Engineer: What is the target?

Analyst: A PilZ domain-containing protein from a Gammaproteobacteria bacterium, or possibly one domain of it. The binder is a nanobody.

Engineer: Here are the sequences, each numbered consecutively without antibody conventions.

Target: MEHRYHQRKSAHGEVELWRGDDLLGRFETRDVSLEGAFVKAEAKELETYDVVTVVVHDRRGGPLHRTLAMVVHQSQEGTGLLYEAEAPDLYRCLTRDLEAA

Starting nanobody: DVQLVESGGGLVQPGGSLRLSCAYSGSISSIYFVDWYRQAPGKERELVAGIGVYYDGYADSTNYADSVKGRFTISRDSAKNTVYLQMNSLKPEDTAVYYCNAEAKEGTGLTDYWGQGTQVTVSS

The two are predicted to dock like this:
């Protein structure tokens, strides 16, 4: 039995979602991987297969980190995002807050 | 799976310089980041400098703690599987054990690997 969904790390960081120059909102992540994230969002303006830019601010004063992502799942619990490529910088920024606690 | 060995620590006078080395081995193609941390007596371990090695080559991303900006430089030599921390204008508050950390891909995430540390002491 495949349990690929269990490979995501529980992480409660903050991301911004953008469509072009329009900020759609700031959302808390539920879990993250190198290839994507699940955000706790009632993003009613988003549909499956929409493309957004995911932006994460490095709280240690580093540069912004960003990637393109596709919406691959939506429910009342949140929105699943698949990145166009692995995003190691986003991953470490979103998971660092847990380890700093 | 990934092993790290630090070297280059020692005793130096204020204003002096040291170069730390972190040699990495094992599953090196999985390493995405190499960072230097330090821990002074009675203090928590803190990030000093980091370098992204994921993109292998021309656009390594570097970052520094505010307390070391302009004095420390992180770099890598991929042919030698080594990351360096050049520490200039050393101050007594830089005294600490310096640890090398690598974050390596494991499945869909990153796993931390740590070296054993090297002592840096800045004293008259």
């Amino acid at each position: 039995m495949e349990h690929r969904y269990h490979q995501r790390k529980s992480a409660h960081g903050e991301v911004e979602l953008w469509r072009g120059d329009d900020l759609l909102g700031r959302f808390e992540t539920r879990d993250v991987s190198l290839e994507g994230a699940f955000v706790k969002a009632e993003a009613k303006e988003l549909e499956t297969y929409d493309v957004v830019t995911v932006v994460v601010h490095d709280r240690r004063g580093g540069p912004l980190h960003r990637t393109l992502a596709m919406v691959v799942h939506q429910s009342q619990e949140g929105t699943g995002l698949l990145y166009e490529a692995e995003a190691p910088d986003l991953y470490r920024c979103l998971t660092r807050d847990l380890e700093a606690a | 799976d990934v092993q790290l060995v630090e070297s280059g620590g020692g005793l130096v006078q204020p204003g002096g310089s040291l170069r730390l080395s972190c040699a990495y081995s094992g599953s090196i193609s999985s390493i995405y980041f190499v960072d230097w941390y330090r821990q002074a007596p009675g203090k928590e371990r803190e990030l000093v400098a980091g370098i992204g090695v994921y993109y292998d080559g021309y656009a390594d991303s570097t970052n520094y703690a505010d307390s070391v900006k302009g004095r420390f430089t992180i770099s890598r030599d991929s042919a030698k599987n080594t990351v360096y921390l050049q520490m200039n204008s050393l101050k007594p508050e830089d005294t600490a054990v310096y640890y090398c950390n690598a974050e390596a891909k494991e499945g869909t995430g990153l796993t931390d690997y740590w070296g054993q540390g090297t002592q840096v002491t800045v004293s008259s």

Where is the site?

Analyst: It spans the target's N-terminal region, the strand and loop from V32 to E35, and the stretch from E86 into a C-terminal helix. Hydrophobic L34, P88 and Y91 lie among charged E86, D89 and R92. All the structures and rankings here come from prediction, and none from measurement.

Engineer: The first candidate swaps the binder's D35→Q in CDR1, and K105→R and G109→V in CDR3. What happens?

Analyst: D35 forms a salt bridge with the target's R92. K105 forms another with E86 and leans on L34, while G109 grazes L34 and Y91. The candidate ranks far lower than the starting design, our baseline, and has no reliable pose. Losing the charge opposite R92 may matter, but any of the swaps could be responsible.

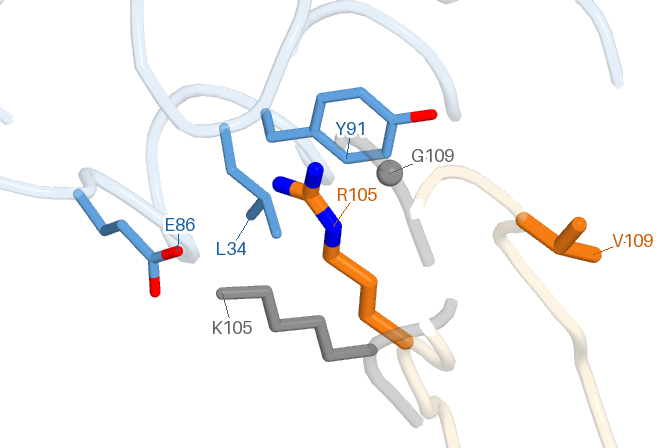
K105→R and G109→V overlaid on the earlier pose by target L34, E86 and Y91, with old side chains gray, new ones orange and target residues blue. Only one of the repeated predictions is pictured each time, with dashes for its possible hydrogen bonds; the text goes by what most predictions agree on, which may be fewer bonds.

Engineer: What about E106→Y in CDR3?

Analyst: E106 has no consistent contact with the target. The candidate ranks about level, so the baseline stays. Tyrosine finds no lasting partner either, which probably explains why trading an acid for a ring matters so little.

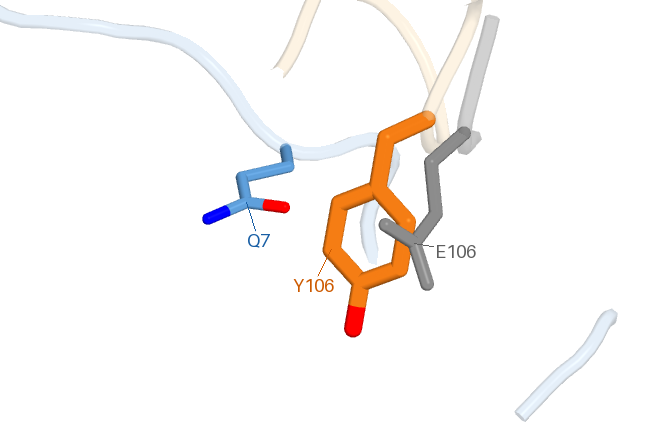
E106→Y near target Q7.

Engineer: And F33→Y in CDR1?

Analyst: F33 rests against the target's P88, D89 and R92. This candidate underperforms badly in silico and cannot be placed with confidence. Tyrosine adds only a hydroxyl, so the spot may lack room or a hydrogen-bond partner for it.

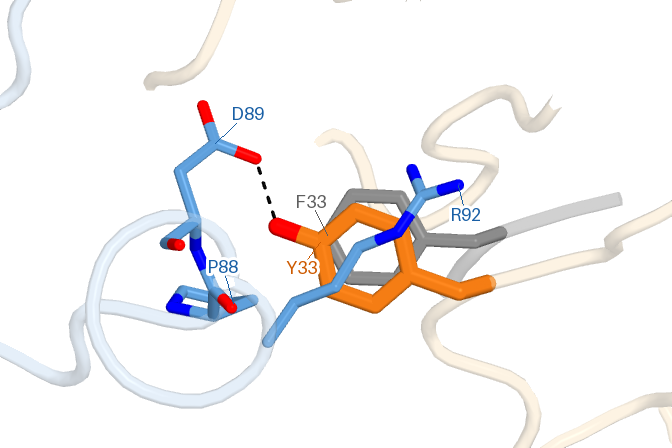
F33→Y beside target P88, D89 and R92.

Engineer: How does Y54→R in CDR2 fare with G109→L and L110→E?

Analyst: Y54 lies against the target's P88, G109 brushes L34 and Y91, and L110 nestles against that same pair. The candidate ranks much lower, without a dependable pose. Putting charges where hydrophobic surfaces meet could be costly, though the swaps are not separated.

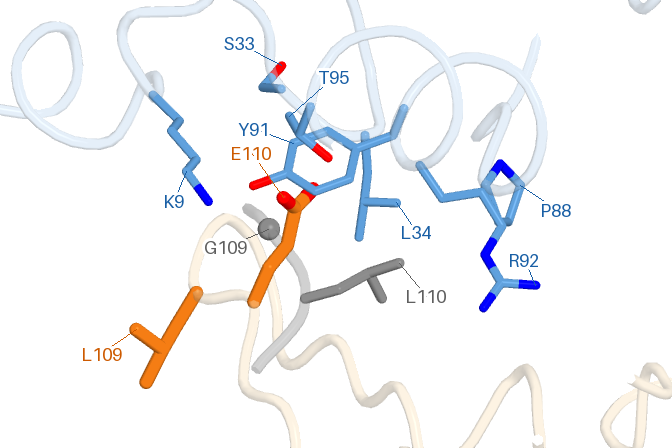
L110→E and G109→L overlaid on the earlier pose, with target residues including L34, P88 and Y91.

Engineer: Suppose E106→Y, T108→S and G109→L go together in CDR3?

Analyst: E106 has no regular partner, and G109 only skims the target. T108 touches the target's Q7, hydrogen-bonds to its backbone, and shares a backbone hydrogen bond with L34. The candidate outperforms the baseline in silico, and all three swaps carry forward.

S108 keeps the L34 bond and trades the Q7 contacts for a hydrogen bond to E35. L109 fits against Q7, R8 and Y91, plausibly covering surface that glycine leaves bare. Y106 remains unengaged and makes little difference alone, so the gain probably involves 108, 109 or both.

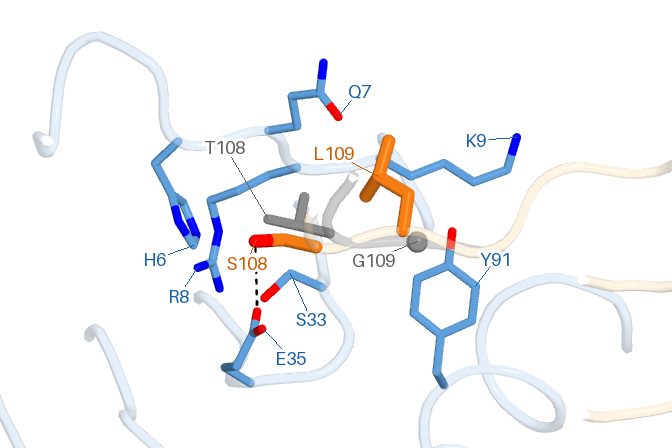
T108→S and G109→L among target residues including Q7, R8, E35 and Y91.

Engineer: What follows from Y32→K in CDR1, plus K105→F and S108→W?

Analyst: Y32 contacts the target's L34 and P88 and hydrogen-bonds to E86. K105 lies along L34 and pairs with E86, while S108 bonds to L34 and E35. The candidate ranks far below the new baseline, and its placement is unresolved. Phenylalanine cannot keep the salt bridge and tryptophan may crowd the loop, but neither is singled out.

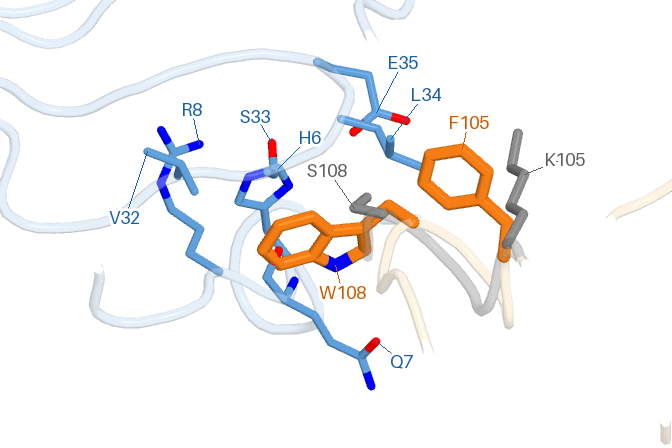
S108→W and K105→F overlaid on the earlier pose, with target residues including S33, L34 and E35.

Engineer: What does F33→V do?

Analyst: It replaces the ring lying across the target's P88, D89 and R92. The candidate underperforms by a wide margin in silico, with no trustworthy pose. Valine is hydrophobic but short and branched. Taken with the tyrosine result, this suggests the site needs both phenylalanine's reach and its nonpolar tip.

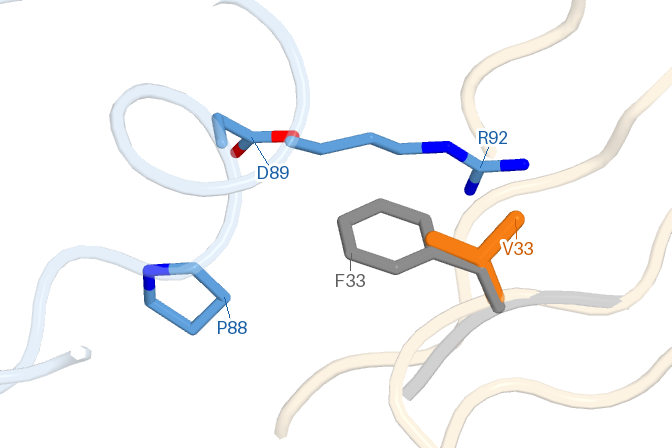
F33→V overlaid on the earlier pose by target P88, D89 and R92.

Engineer: And L110→Y?

Analyst: L110 sits against the target's L34 and Y91, and its backbone hydrogen-bonds to Y91. The ranking falls far lower, and the candidate has no convincing placement. A larger, rigid ring may not fit where leucine does, and could pull that backbone bond out of line.

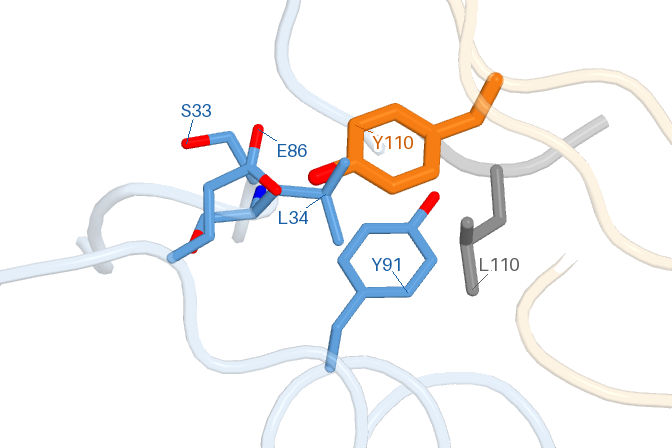
L110→Y overlaid on the earlier pose near target S33, L34, E86 and Y91.

Engineer: How about Y55→K in CDR2?

Analyst: Y55 makes no persistent target contact. This candidate ranks higher and becomes the baseline, so K55 stays. Lysine makes no persistent contact either, leaving the gain unexplained by contacts. Longer-range attraction to the target's acidic D89 is one possibility.

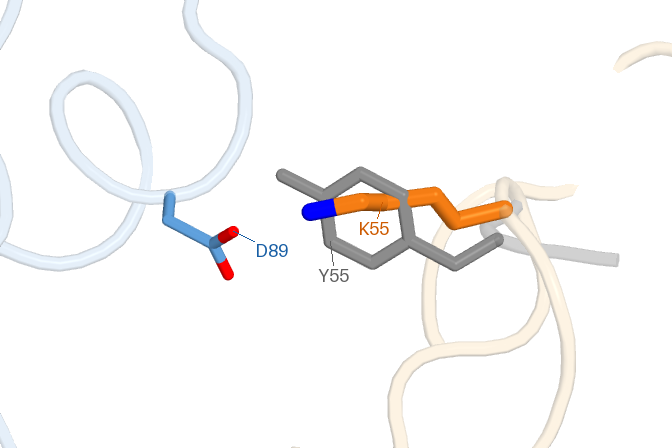
Y55→K near target D89.

Engineer: What if F33→H, Y54→F and L109→V are combined?

Analyst: F33 covers the target's P88, D89 and R92. Y54 meets P88 and D89, now with a hydrogen bond to D89, and L109 contacts Q7, R8, S33 and Y91. In silico, the candidate underperforms heavily and yields no credible pose. A more polar ring, a missing hydroxyl and a shorter side chain could each contribute.

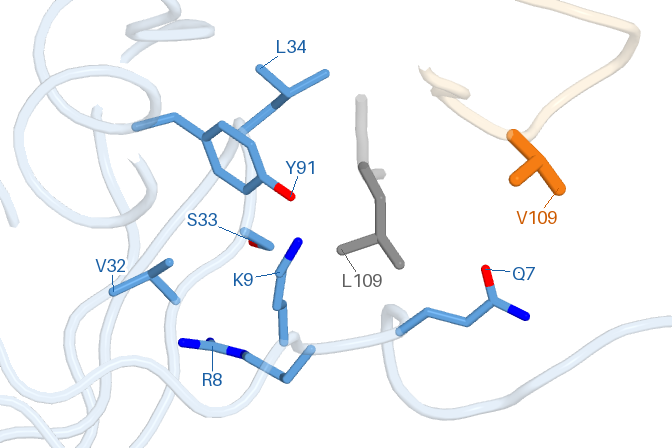
L109→V overlaid on the earlier pose, with target residues including Q7, R8, S33 and Y91.

Engineer: How do F33→N, D35→L and L109→Q compare?

Analyst: F33 lies at the target's P88, D89 and R92, D35 bridges to R92 and R96, and L109 spans Q7, R8, S33 and Y91. The candidate ranks far lower.

The nanobody also adopts a different pose. N33 touches the target's P63 and hydrogen-bonds to H65, L35 grazes R60, G62 and P63, and Q109 has no stable partner. Removing hydrophobic contacts and salt bridges together probably leaves too little to favor the original site.

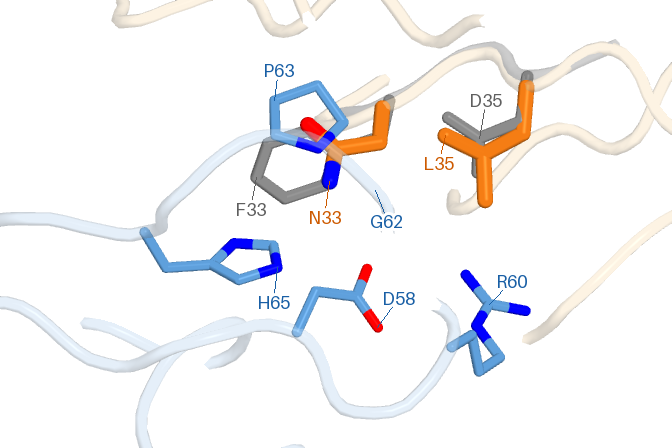
F33→N and D35→L, with the old binder overlaid on the new pose by target R60, G62, P63 and H65.

Engineer: What about F33→E and D35→R, with N101→Q in CDR3?

Analyst: F33 contacts the target's P88, D89 and R92, D35 pairs with R92 and R96, and N101 just reaches R96. This one ranks well below the baseline, a large drop, and its pose is uncertain. In the baseline arrangement, E33 would approach acidic D89 and R35 would face arginines, so repulsion may add to the cost of losing the ring.

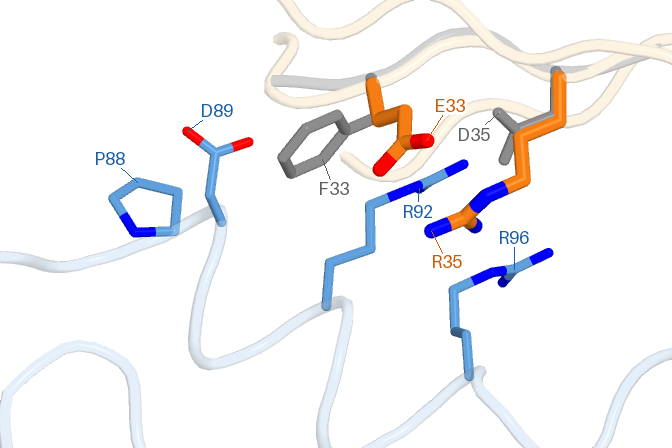
F33→E and D35→R overlaid on the earlier pose by target P88, D89, R92 and R96.

Engineer: And F33→E alongside Y54→W and K105→V?

Analyst: F33 and Y54 both meet the target's P88 and D89, with F33 also reaching R92. K105 touches L34 and bridges to E86. The candidate strongly underperforms in silico, with no clear docking position. Tryptophan lacks the hydroxyl that can bond to D89 and valine cannot pair with E86, though replacing F33 might be enough by itself.

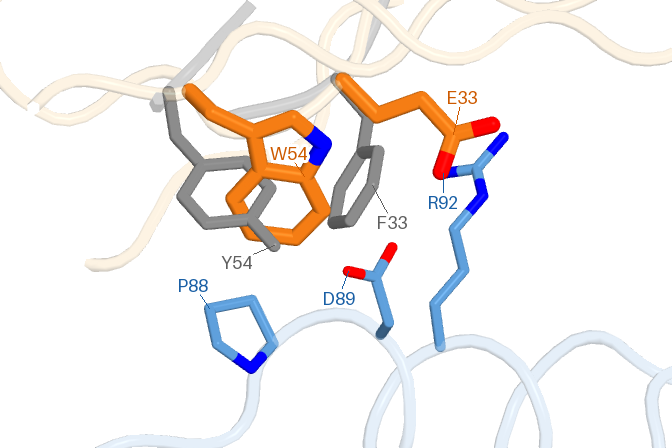
Y54→W and F33→E overlaid on the earlier pose by target P88, D89 and R92.

Engineer: Where do F33→V, D35→S and Y106→T land?

Analyst: F33 rests on the target's P88, D89 and R92, D35 holds R92 and R96, and Y106 lightly touches Q7. The candidate ranks much lower and lacks a reliable pose. F33→V alone has that effect on an earlier baseline, so this says little about the other swaps.

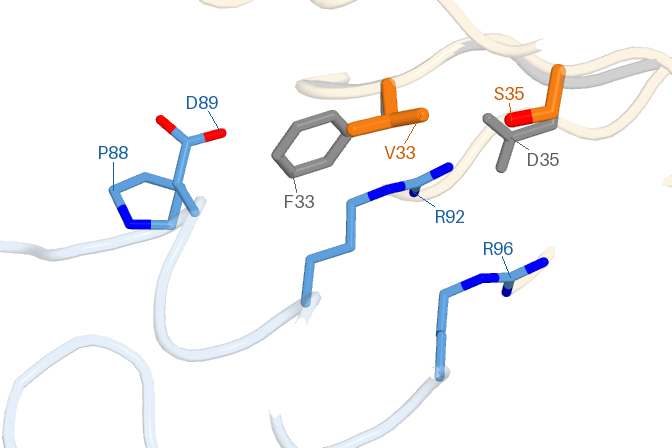
F33→V and D35→S overlaid on the earlier pose by target P88, D89, R92 and R96.

Engineer: What happens with L110→F?

Analyst: L110 contacts the target's L34 and Y91, with its backbone bond to Y91. The candidate underperforms sharply in silico and cannot be confidently positioned. Since phenylalanine and tyrosine both fare poorly, ring size or shape seems a likelier obstacle than the hydroxyl.

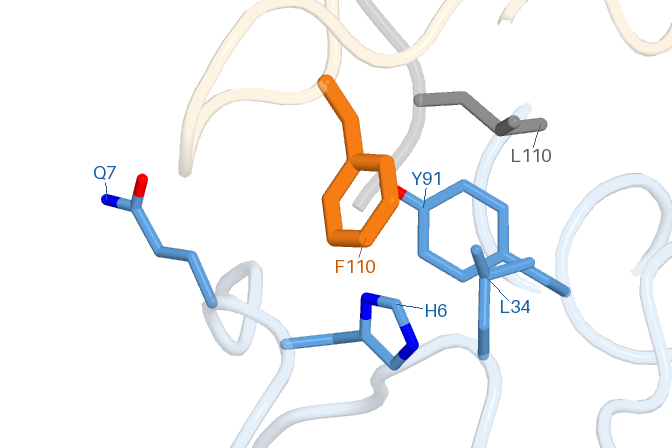
L110→F near target H6, Q7, L34 and Y91.

Engineer: And G52→A and D56→R in CDR2, with D112→E in CDR3?

Analyst: None of those residues holds a consistent target contact in the baseline. The candidate ranks higher, and all three swaps are kept. E112 forms a salt bridge with the target's R96, plausibly because glutamate reaches farther than aspartate, and the binder's E103 gains close contact with R92. A52 and R56 have no steady partners, but indirect contributions cannot be excluded.

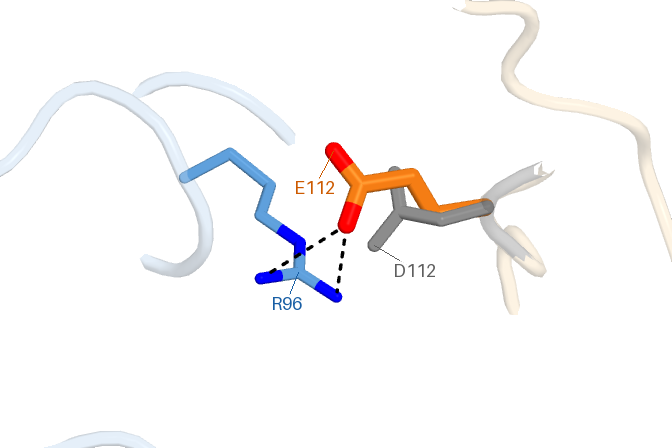
D112→E beside target R96.

Engineer: Which design is best overall?

Analyst: That last candidate, carrying G52→A, Y55→K, D56→R, E106→Y, T108→S, G109→L and D112→E. It ranks far higher than the start, though its predicted interface is only moderately confident.

Final nanobody: DVQLVESGGGLVQPGGSLRLSCAYSGSISSIYFVDWYRQAPGKERELVAGIAVYKRGYADSTNYADSVKGRFTISRDSAKNTVYLQMNSLKPEDTAVYYCNAEAKYGSLLTEYWGQGTQVTVSS

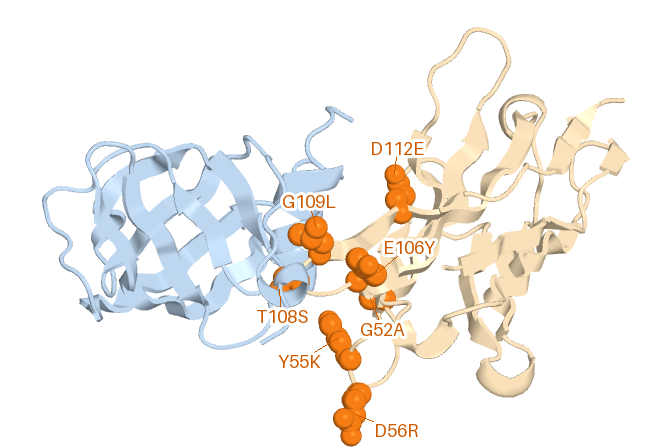
The final complex, with the target pale blue, the binder pale orange and side chains differing from the start as orange spheres.

Engineer: So what does this target want from a binder?

Analyst: The predictions favor closely fitted hydrophobic side chains with complementary charges around them. The clearest preferences, supported by single swaps, are phenylalanine at binder position 33, against the target's P88, D89 and R92, and leucine at 110, against L34 and Y91.

The other preferences rest on modelled contacts and combined swaps. Leucine at 109 covers the target's Q7 to K9, S33 and Y91, while a small serine at 108 bonds with Y5, L34 and E35. The binder's Y32 and Y54 flank P88 and hydrogen-bond to E86 and D89 respectively. Its acids D35 and E103 meet R92, E112 meets R96, and basic K105 meets E86. Lysine at 55 is also favored, despite having no steady contact.

The predictions argue against shrinking F33 or making it more polar, and against aromatic rings at 110. More tentatively, they discourage removing the salt bridges or putting charges on the hydrophobic contacts.